Researcher: This site on the copper homeostasis protein CutC, from an unclassified Mesoplasma, is mostly helical and mixes aromatic rings with lysines and an arginine. How does a nanobody cover the rings while accommodating the charges?

The target, possibly one domain of the protein, is: MKLEVIATSIVDVKAISQSQADRIEYCHTMVDGGLTPKIKEVKQALLLPDHQPINVMIRPNAKSFAYSWLAYQRMKWSVYQFAKTDVNGFVLGILKKGSNEVDEKRLKKLVKIAQKQSKELVFHRAIDQVPSYSQALDTLKSLGFKTILTTGGHQAITKNFTTLDQLQKMHKVIVMAGGGVNQDNAKEVSLHVDELHVGSSVRVNGWDSSIDIEKINQIKKLIEKG

The starting nanobody, numbered sequentially rather than by an antibody scheme, is: QVQLQESGGGVVGPGGSLRLACAFSGRTSSIKLMAWFRQTPGEERDFVAAIFSEGGITSYGDFVEGRFTITRDNAKNTVNLQMNFLKPEDTADYYCAAVRDLDRSDRVDYWGQGTQVTVSS

Modelled complex:
Amino acid sequence: MKLEVIATSIVDVKAISQSQADRIEYCHTMVDGGLTPKIKEVKQALLLPDHQPINVMIRPNAKSFAYSWLAYQRMKWSVYQFAKTDVNGFVLGILKKGSNEVDEKRLKKLVKIAQKQSKELVFHRAIDQVPSYSQALDTLKSLGFKTILTTGGHQAITKNFTTLDQLQKMHKVIVMAGGGVNQDNAKEVSLHVDELHVGSSVRVNGWDSSIDIEKINQIKKLIEKG
Amino acid sequence: QVQLQESGGGVVGPGGSLRLACAFSGRTSSIKLMAWFRQTPGEERDFVAAIFSEGGITSYGDFVEGRFTITRDNAKNTVNLQMNFLKPEDTADYYCAAVRDLDRSDRVDYWGQGTQVTVSS
Repeated sequence: MKLEVIATSIVDVKAISQSQADRIEYCHTMVDGGLTPKIKEVKQALLLPDHQPINVMIRPNAKSFAYSWLAYQRMKWSVYQFAKTDVNGFVLGILKKGSNEVDEKRLKKLVKIAQKQSKELVFHRAIDQVPSYSQALDTLKSLGFKTILTTGGHQAITKNFTTLDQLQKMHKVIVMAGGGVNQDNAKEVSLHVDELHVGSSVRVNGWDSSIDIEKINQIKKLIEKG
Repeated sequence: QVQLQESGGGVVGPGGSLRLACAFSGRTSSIKLMAWFRQTPGEERDFVAAIFSEGGITSYGDFVEGRFTITRDNAKNTVNLQMNFLKPEDTADYYCAAVRDLDRSDRVDYWGQGTQVTVSS
């Protein structure tokens, strides 16, 4: 089972490259769940030897997933600029104001930019705000999204296993579990999803501390059981 | 430090065409996004079209319905809006807009003075 780890710096990417993690999600900061990183920093990280595939967060602000016109233009510009680099793909999400349905029209334009450079697409935890997971996954599959990042609902992830099982059984997209995944629950969570995503739980002591390679490897061992 | 001047407005019958131009001058290398907006009296400005400084990336408001085409000539520092199949609903003041730094901008940095388009039967 694939394990994705959040990096917020080049130092993090270097540490993760020495671990058994399968993929990196690169974010500028983890205040409110991650924002778009600076392209200069990501370009430097891409020069590190033996780094895992890097997906970049495309999220211009933490206020809403129903972006203003200008915030949406910033997303398009970011996708265009990063698509010219060796990043593996993008992590993004846009919802319609009021309804919280997936904003297919706005996403389609971002998808076209990403697809010209064969970049993968992950729809982030905004998926947990949609009125219908089934309808959202149909839309995301038709747009060419590979993966969703979900907690499976509004509760702690270990209370959402029925929903996670239902999402996985739809076979529409890869279901990656994120939000509150740690050493204590990773094995149990892994039974209900396709991939795992971890953040502060694999650091020495919260977001302000360094990556702990052994915590990454311990989680990877738990989910590789067979 | 950037000046925007619209031209090409006028009066046309329904189904007709007009070409708007926006000339920009000053510190033009900093401009990453050029856009057109329109405004009818008593209403807020509506997004019409936008084009980035590179990549040929454009966007259009829903009401455009394939009738308008935005282009950019970096050598002449102009942005053009080709408007075809004009309808009376397209009657408005049309404004050119510029945005410098998309990574940090929360607003349009520069507005033009506007050019009137009137579509009358």

Modeller: Every structure and change in binding here is computed, not measured.

Researcher: Take p.Phe52Leu in the binder's CDR2. Phe52 rests against the target's Gln73, Lys76 and Trp77.

Modeller: Predicted affinity decreases. Leucine keeps Lys76 and Trp77 but loses Gln73, and the binder's Glu54 loses its hydrogen bond to the target's Tyr80. New contacts elsewhere apparently cannot compensate, so the starting design remains the current lead.

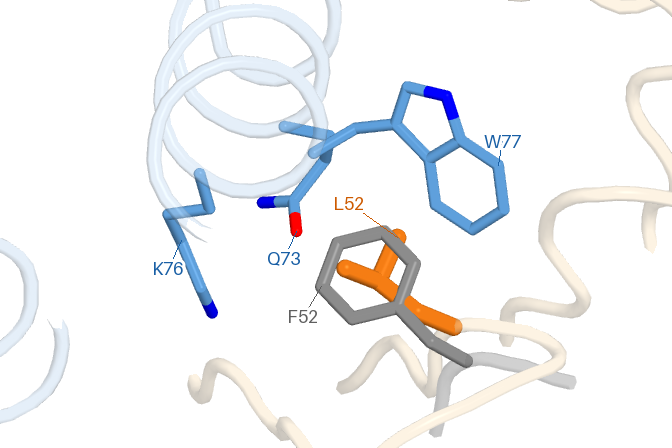
The site of p.Phe52Leu beside Gln73, Lys76 and Trp77, with the old side chain gray, the new one orange and target residues blue. Only one of the repeated predictions is pictured each time, with dashes for its possible hydrogen bonds; some don't hold up in repeat predictions, and the text doesn't count them.

Researcher: What about p.Leu33Asn with p.Arg104Leu? Leu33, in CDR1, lies against the target's Trp69 and Gln73; Arg104, in CDR3, has no stable partner.

Modeller: The modelled interface deteriorates sharply, and no reliable binding arrangement emerges. A polar amide may cover tryptophan poorly, though either mutation could be responsible.

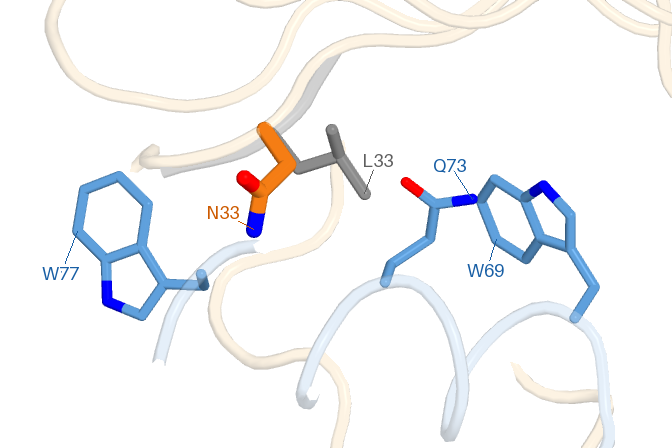
The p.Leu33Asn variant overlaid on the earlier pose, with target Trp69, Gln73 and Trp77.

Researcher: And p.Ser105Pro with p.Arg107Asp, in CDR3? Both original residues graze the target's Leu70, and Ser105 also brushes Arg74.

Modeller: The predicted effect is strongly negative, leaving the nanobody's placement uncertain. Proline restricts the backbone and aspartate reverses a charge; either might upset the loop.

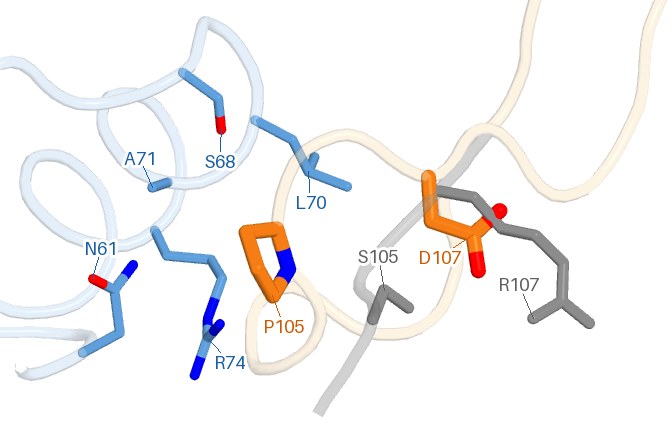
The variant with p.Ser105Pro and p.Arg107Asp overlaid on the earlier pose, with target Asn61, Ser68, Leu70, Ala71 and Arg74.

Researcher: Suppose that same lightly engaged serine changes alone, through p.Ser105Tyr?

Modeller: This is expected to be a much weaker binder. Tyr105 makes a backbone hydrogen bond to the target's Arg74, which doesn't explain the loss. The rigid ring may suit this loop poorly.

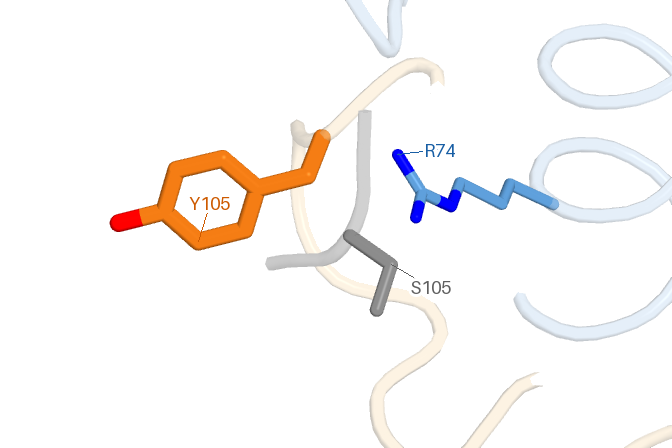
The site of p.Ser105Tyr near target Arg74, with the old binder overlaid on the new pose.

Researcher: Consider p.Phe52Ile with p.Ile57Leu. Phe52 meets the target's Gln73, Lys76 and Trp77, while Ile57 meets Tyr80.

Modeller: The modelled interface improves, and this becomes the current lead. Ile52 retains Trp77, while Leu57 spans the target's Lys76, Tyr80 and Ile113. The binder's Val108 also gains contact with Trp69. Leucine branches farther from the backbone than isoleucine, perhaps extending its nonpolar reach at 57, but neither mutation can take sole credit.

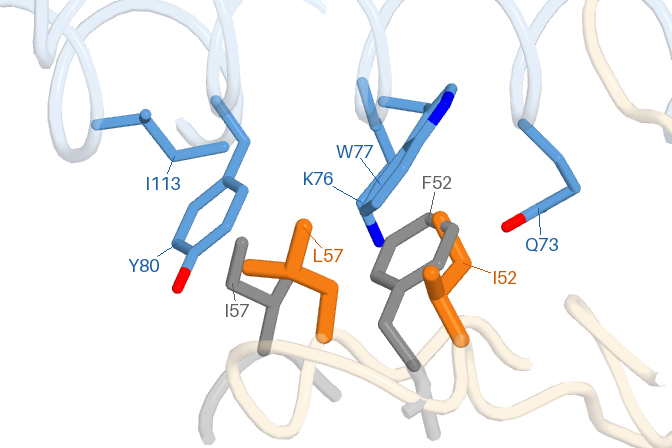
The sites of p.Phe52Ile and p.Ile57Leu, with target Gln73, Lys76, Trp77, Tyr80 and Ile113.

Researcher: On that lead, what does p.Glu54Asp do? Glu54, in CDR2, lies along the target's Trp77 and Tyr80 and forms a salt bridge with Lys84.

Modeller: Predicted affinity decreases greatly. Aspartate keeps the salt bridge but loses both rings. Glutamate's extra methylene probably lets it cover aromatic surface while pairing its charge.

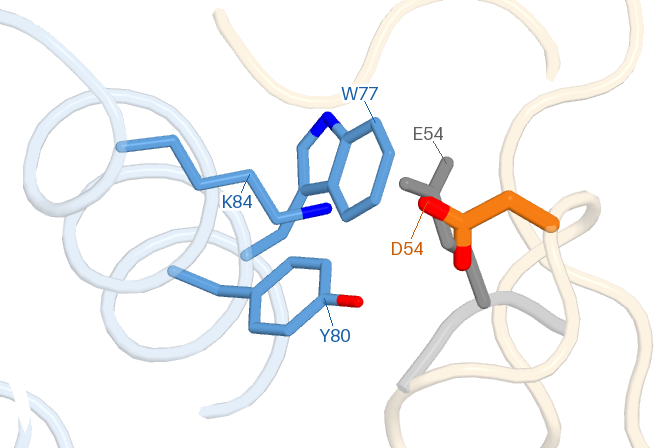
The site of p.Glu54Asp, with target Trp77, Tyr80 and Lys84.

Researcher: And p.Leu33Asp, replacing the leucine against the target's Trp69 and Gln73?

Modeller: The design is predicted to bind far more weakly, with no dependable pose. Burying a carboxylate against tryptophan is likely costly. Together with the asparagine design, this suggests position 33 needs a hydrophobic side chain.

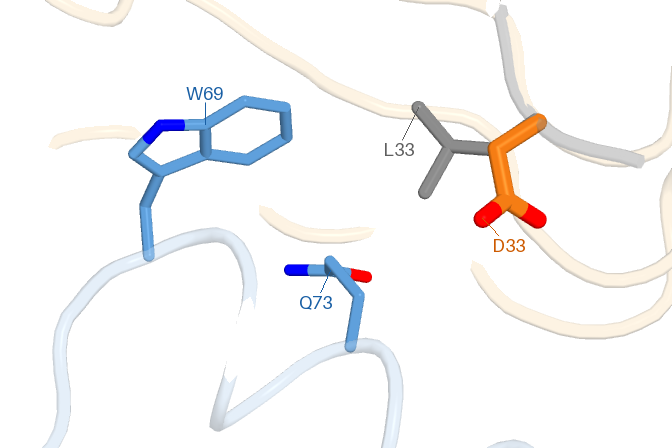
The p.Leu33Asp variant overlaid on the earlier pose, with target Trp69 and Gln73.

Researcher: What about combining p.Glu54Asp with p.Ser105Arg? Glu54 engages the target's Trp77, Tyr80 and Lys84; Ser105 skims Leu70 and Arg74.

Modeller: The predicted effect is heavily negative. Asp54 only brushes Tyr80 and Lys84, and Arg105 stays peripheral. Despite some gains elsewhere, the binder's Thr58 loses its backbone hydrogen bond to Lys76, and Val108 leaves Trp69. Aspartate alone carries a large predicted penalty, so this says little about arginine.

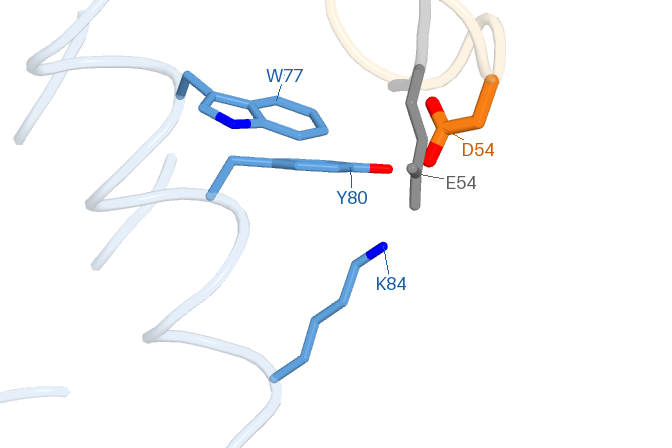
The site of p.Glu54Asp in the double mutant, with target Trp77, Tyr80 and Lys84.

Researcher: Take p.Leu57Ile with p.Arg100Leu. Leu57 touches the target's Lys76, Tyr80 and Ile113; Arg100, in CDR3, has no lasting contact.

Modeller: The modelled interface deteriorates, so the lead stands. Ile57 loses Ile113, and Leu100 finds no partner. That fits the idea of leucine's better reach, although removing the arginine may also matter.

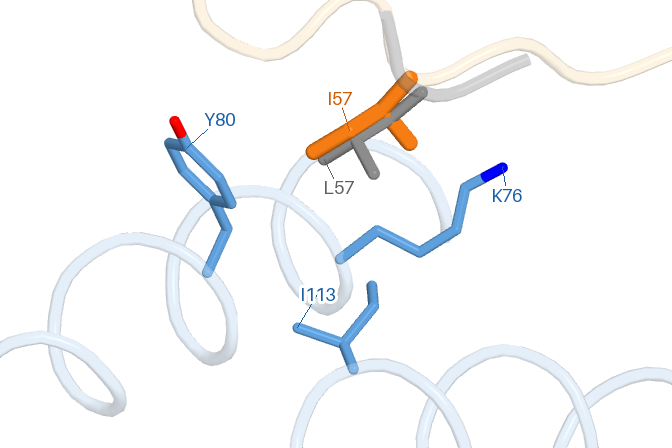
The site of p.Leu57Ile, with target Lys76, Tyr80 and Ile113.

Researcher: How about p.Ser53Ile with p.Arg104Thr? Ser53, in CDR2, has no consistent target contact, and Arg104 now grazes the target's Arg74.

Modeller: Predicted affinity increases, and both mutations enter the current lead. Neither new residue makes a firm contact. The binder's Asp103 gains a hydrogen bond to Trp77, while Leu57 loses Lys76. The benefit may be indirect, through loop shape or less repulsion near Arg74, and the mutations' contributions can't be separated.

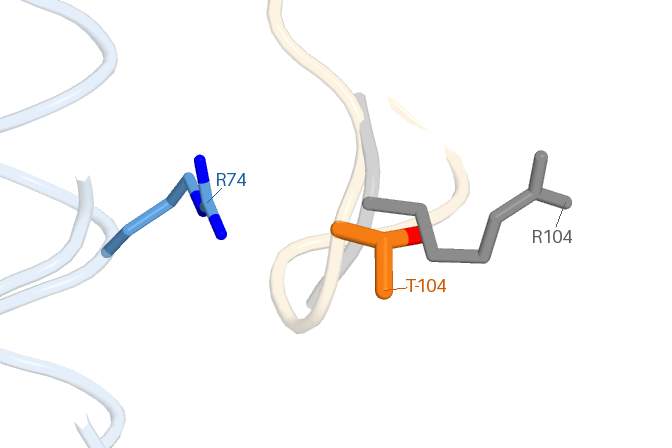
The site of p.Arg104Thr, with target Arg74.

Researcher: What of p.Lys32Phe with p.Ser59His? Lys32, in CDR1, lightly contacts the target's Trp77; Ser59, in CDR2, hydrogen-bonds to Gln73 and Lys76.

Modeller: A far weaker binder is expected, and its position on the target is unresolved. Histidine may crowd a spot that suits a small hydroxyl, but phenylalanine could also be disruptive.

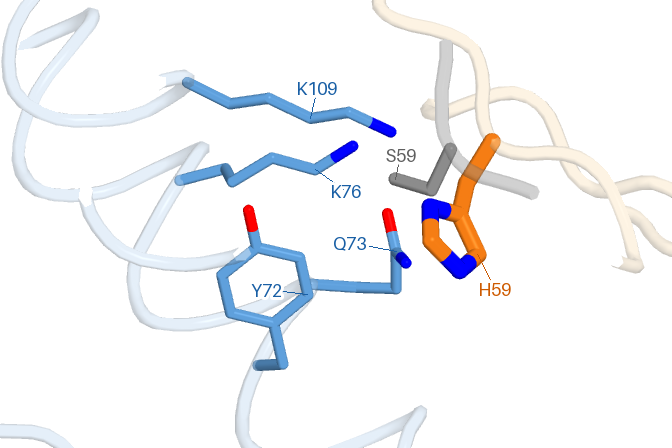
The site of p.Ser59His, with target Tyr72, Gln73, Lys76 and Lys109.

Researcher: And p.Leu102Ile with p.Asp103Val, in CDR3? Leu102 sits against the target's Trp77. Asp103 hydrogen-bonds to Trp77 and, through its backbone, to Arg74.

Modeller: The modelled interface deteriorates markedly. Ile102 keeps Trp77, both backbones bond to Arg74, and the binder's Asp106 gains a salt bridge there. Valine, however, loses the Trp77 hydrogen bond. That loss, or adjacent beta-branched residues straining the loop, could be the cause.

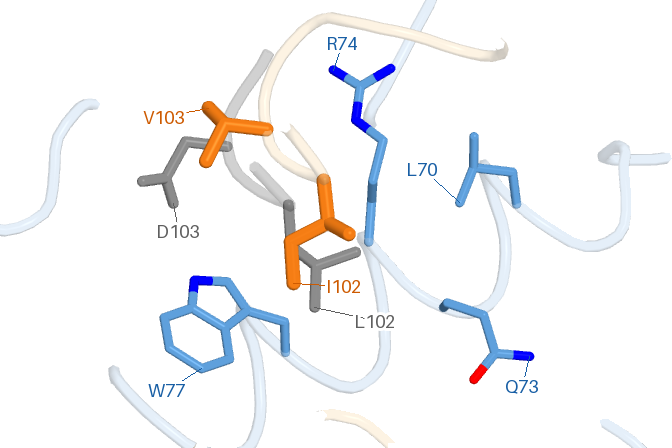
The sites of p.Leu102Ile and p.Asp103Val, with target Leu70, Gln73, Arg74 and Trp77.

Researcher: What does p.Ser105Arg do alone? The serine still just skirts the target's Leu70 and Arg74.

Modeller: This design is predicted to bind more tightly and becomes the current lead. Arg105 only grazes Arg74, but the binder's Lys32 settles against Trp77, Leu57 regains Lys76, and Asp106 forms a salt bridge with Arg74. Flexible arginine may support a loop shape that proline or tyrosine does not. Its earlier pairing with Asp54 may have masked a benefit, though the background differs too.

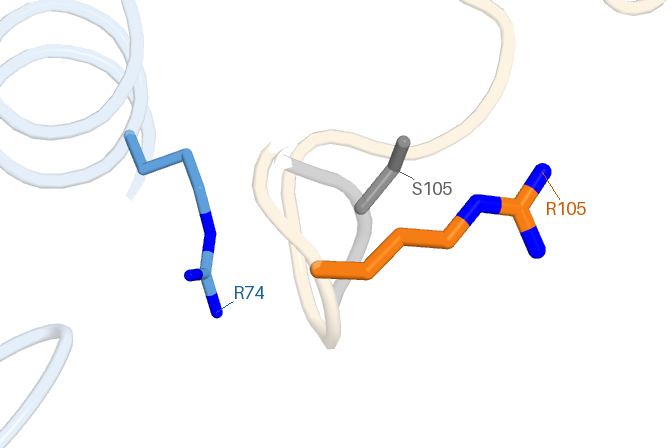
The site of p.Ser105Arg, with target Arg74.

Researcher: Consider p.Asp103Tyr with p.Arg107Leu. Asp103 bonds to the target's Trp77 and Arg74, and Arg107 brushes Leu70.

Modeller: The predicted effect is negative, and neither mutation is kept. Tyr103 reaches the target's Ile39 and retains the backbone bond to Arg74, but loses the Trp77 bond. Leu107 stays marginal, while the binder's Ile52 and Leu57 both lose Lys76. Aspartate may help seat the loop, though both its replacements come with a second mutation.

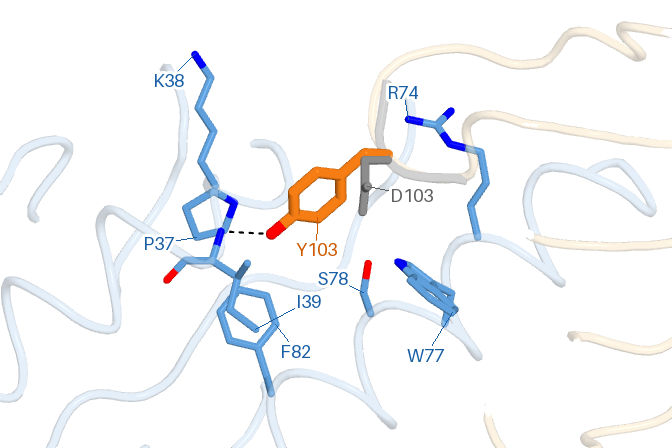
The site of p.Asp103Tyr, with target Pro37, Lys38, Ile39, Arg74, Trp77, Ser78 and Phe82.

Researcher: Which design is best overall?

Modeller: The one carrying p.Phe52Ile, p.Ser53Ile, p.Ile57Leu, p.Arg104Thr and p.Ser105Arg. It is predicted to bind far more tightly than the start, with a confidently modelled interface.

Its sequence is: QVQLQESGGGVVGPGGSLRLACAFSGRTSSIKLMAWFRQTPGEERDFVAAIIIEGGLTSYGDFVEGRFTITRDNAKNTVNLQMNFLKPEDTADYYCAAVRDLDTRDRVDYWGQGTQVTVSS

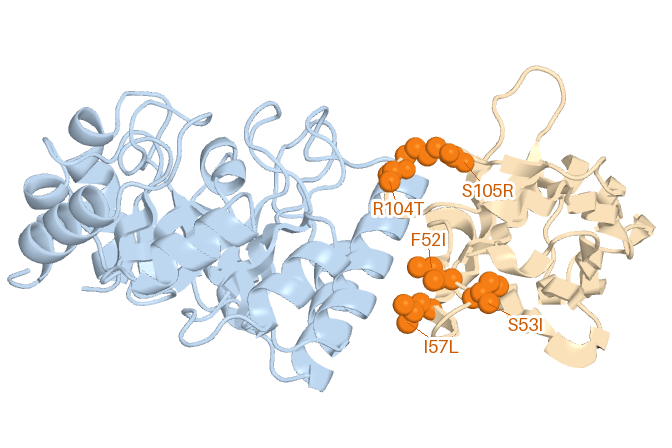
The final complex, with the target pale blue, the binder pale orange and side chains differing from the start as orange spheres.

Researcher: So what does this target want from a binder?

Modeller: The predictions favor nonpolar cover for its aromatic rings. The binder's Leu33, Ala35, Phe37, Phe47 and Val108 surround the target's Trp69; Ile52 and Leu102 meet Trp77; and Leu57 spans Tyr80 and Ile113. Position 54 suits glutamate, long enough to touch the rings while pairing with Lys84.

Polar partners complete the modelled interface: the binder's small Ser59 for the target's Gln73 and Lys76, Asp62 for Lys105, Asp103 for Trp77, and Asp106 and the CDR3 backbone for Arg74. At the margins, the predictions favor Arg105, and Ile53 together with Thr104.

They argue against aspartate at binder positions 33 or 54, tyrosine at 105, and leucine at 52 as a lone change. Less certainly, since the evidence comes from paired mutations, they discourage asparagine at 33, proline at 105, and replacing Ser59 or Asp103.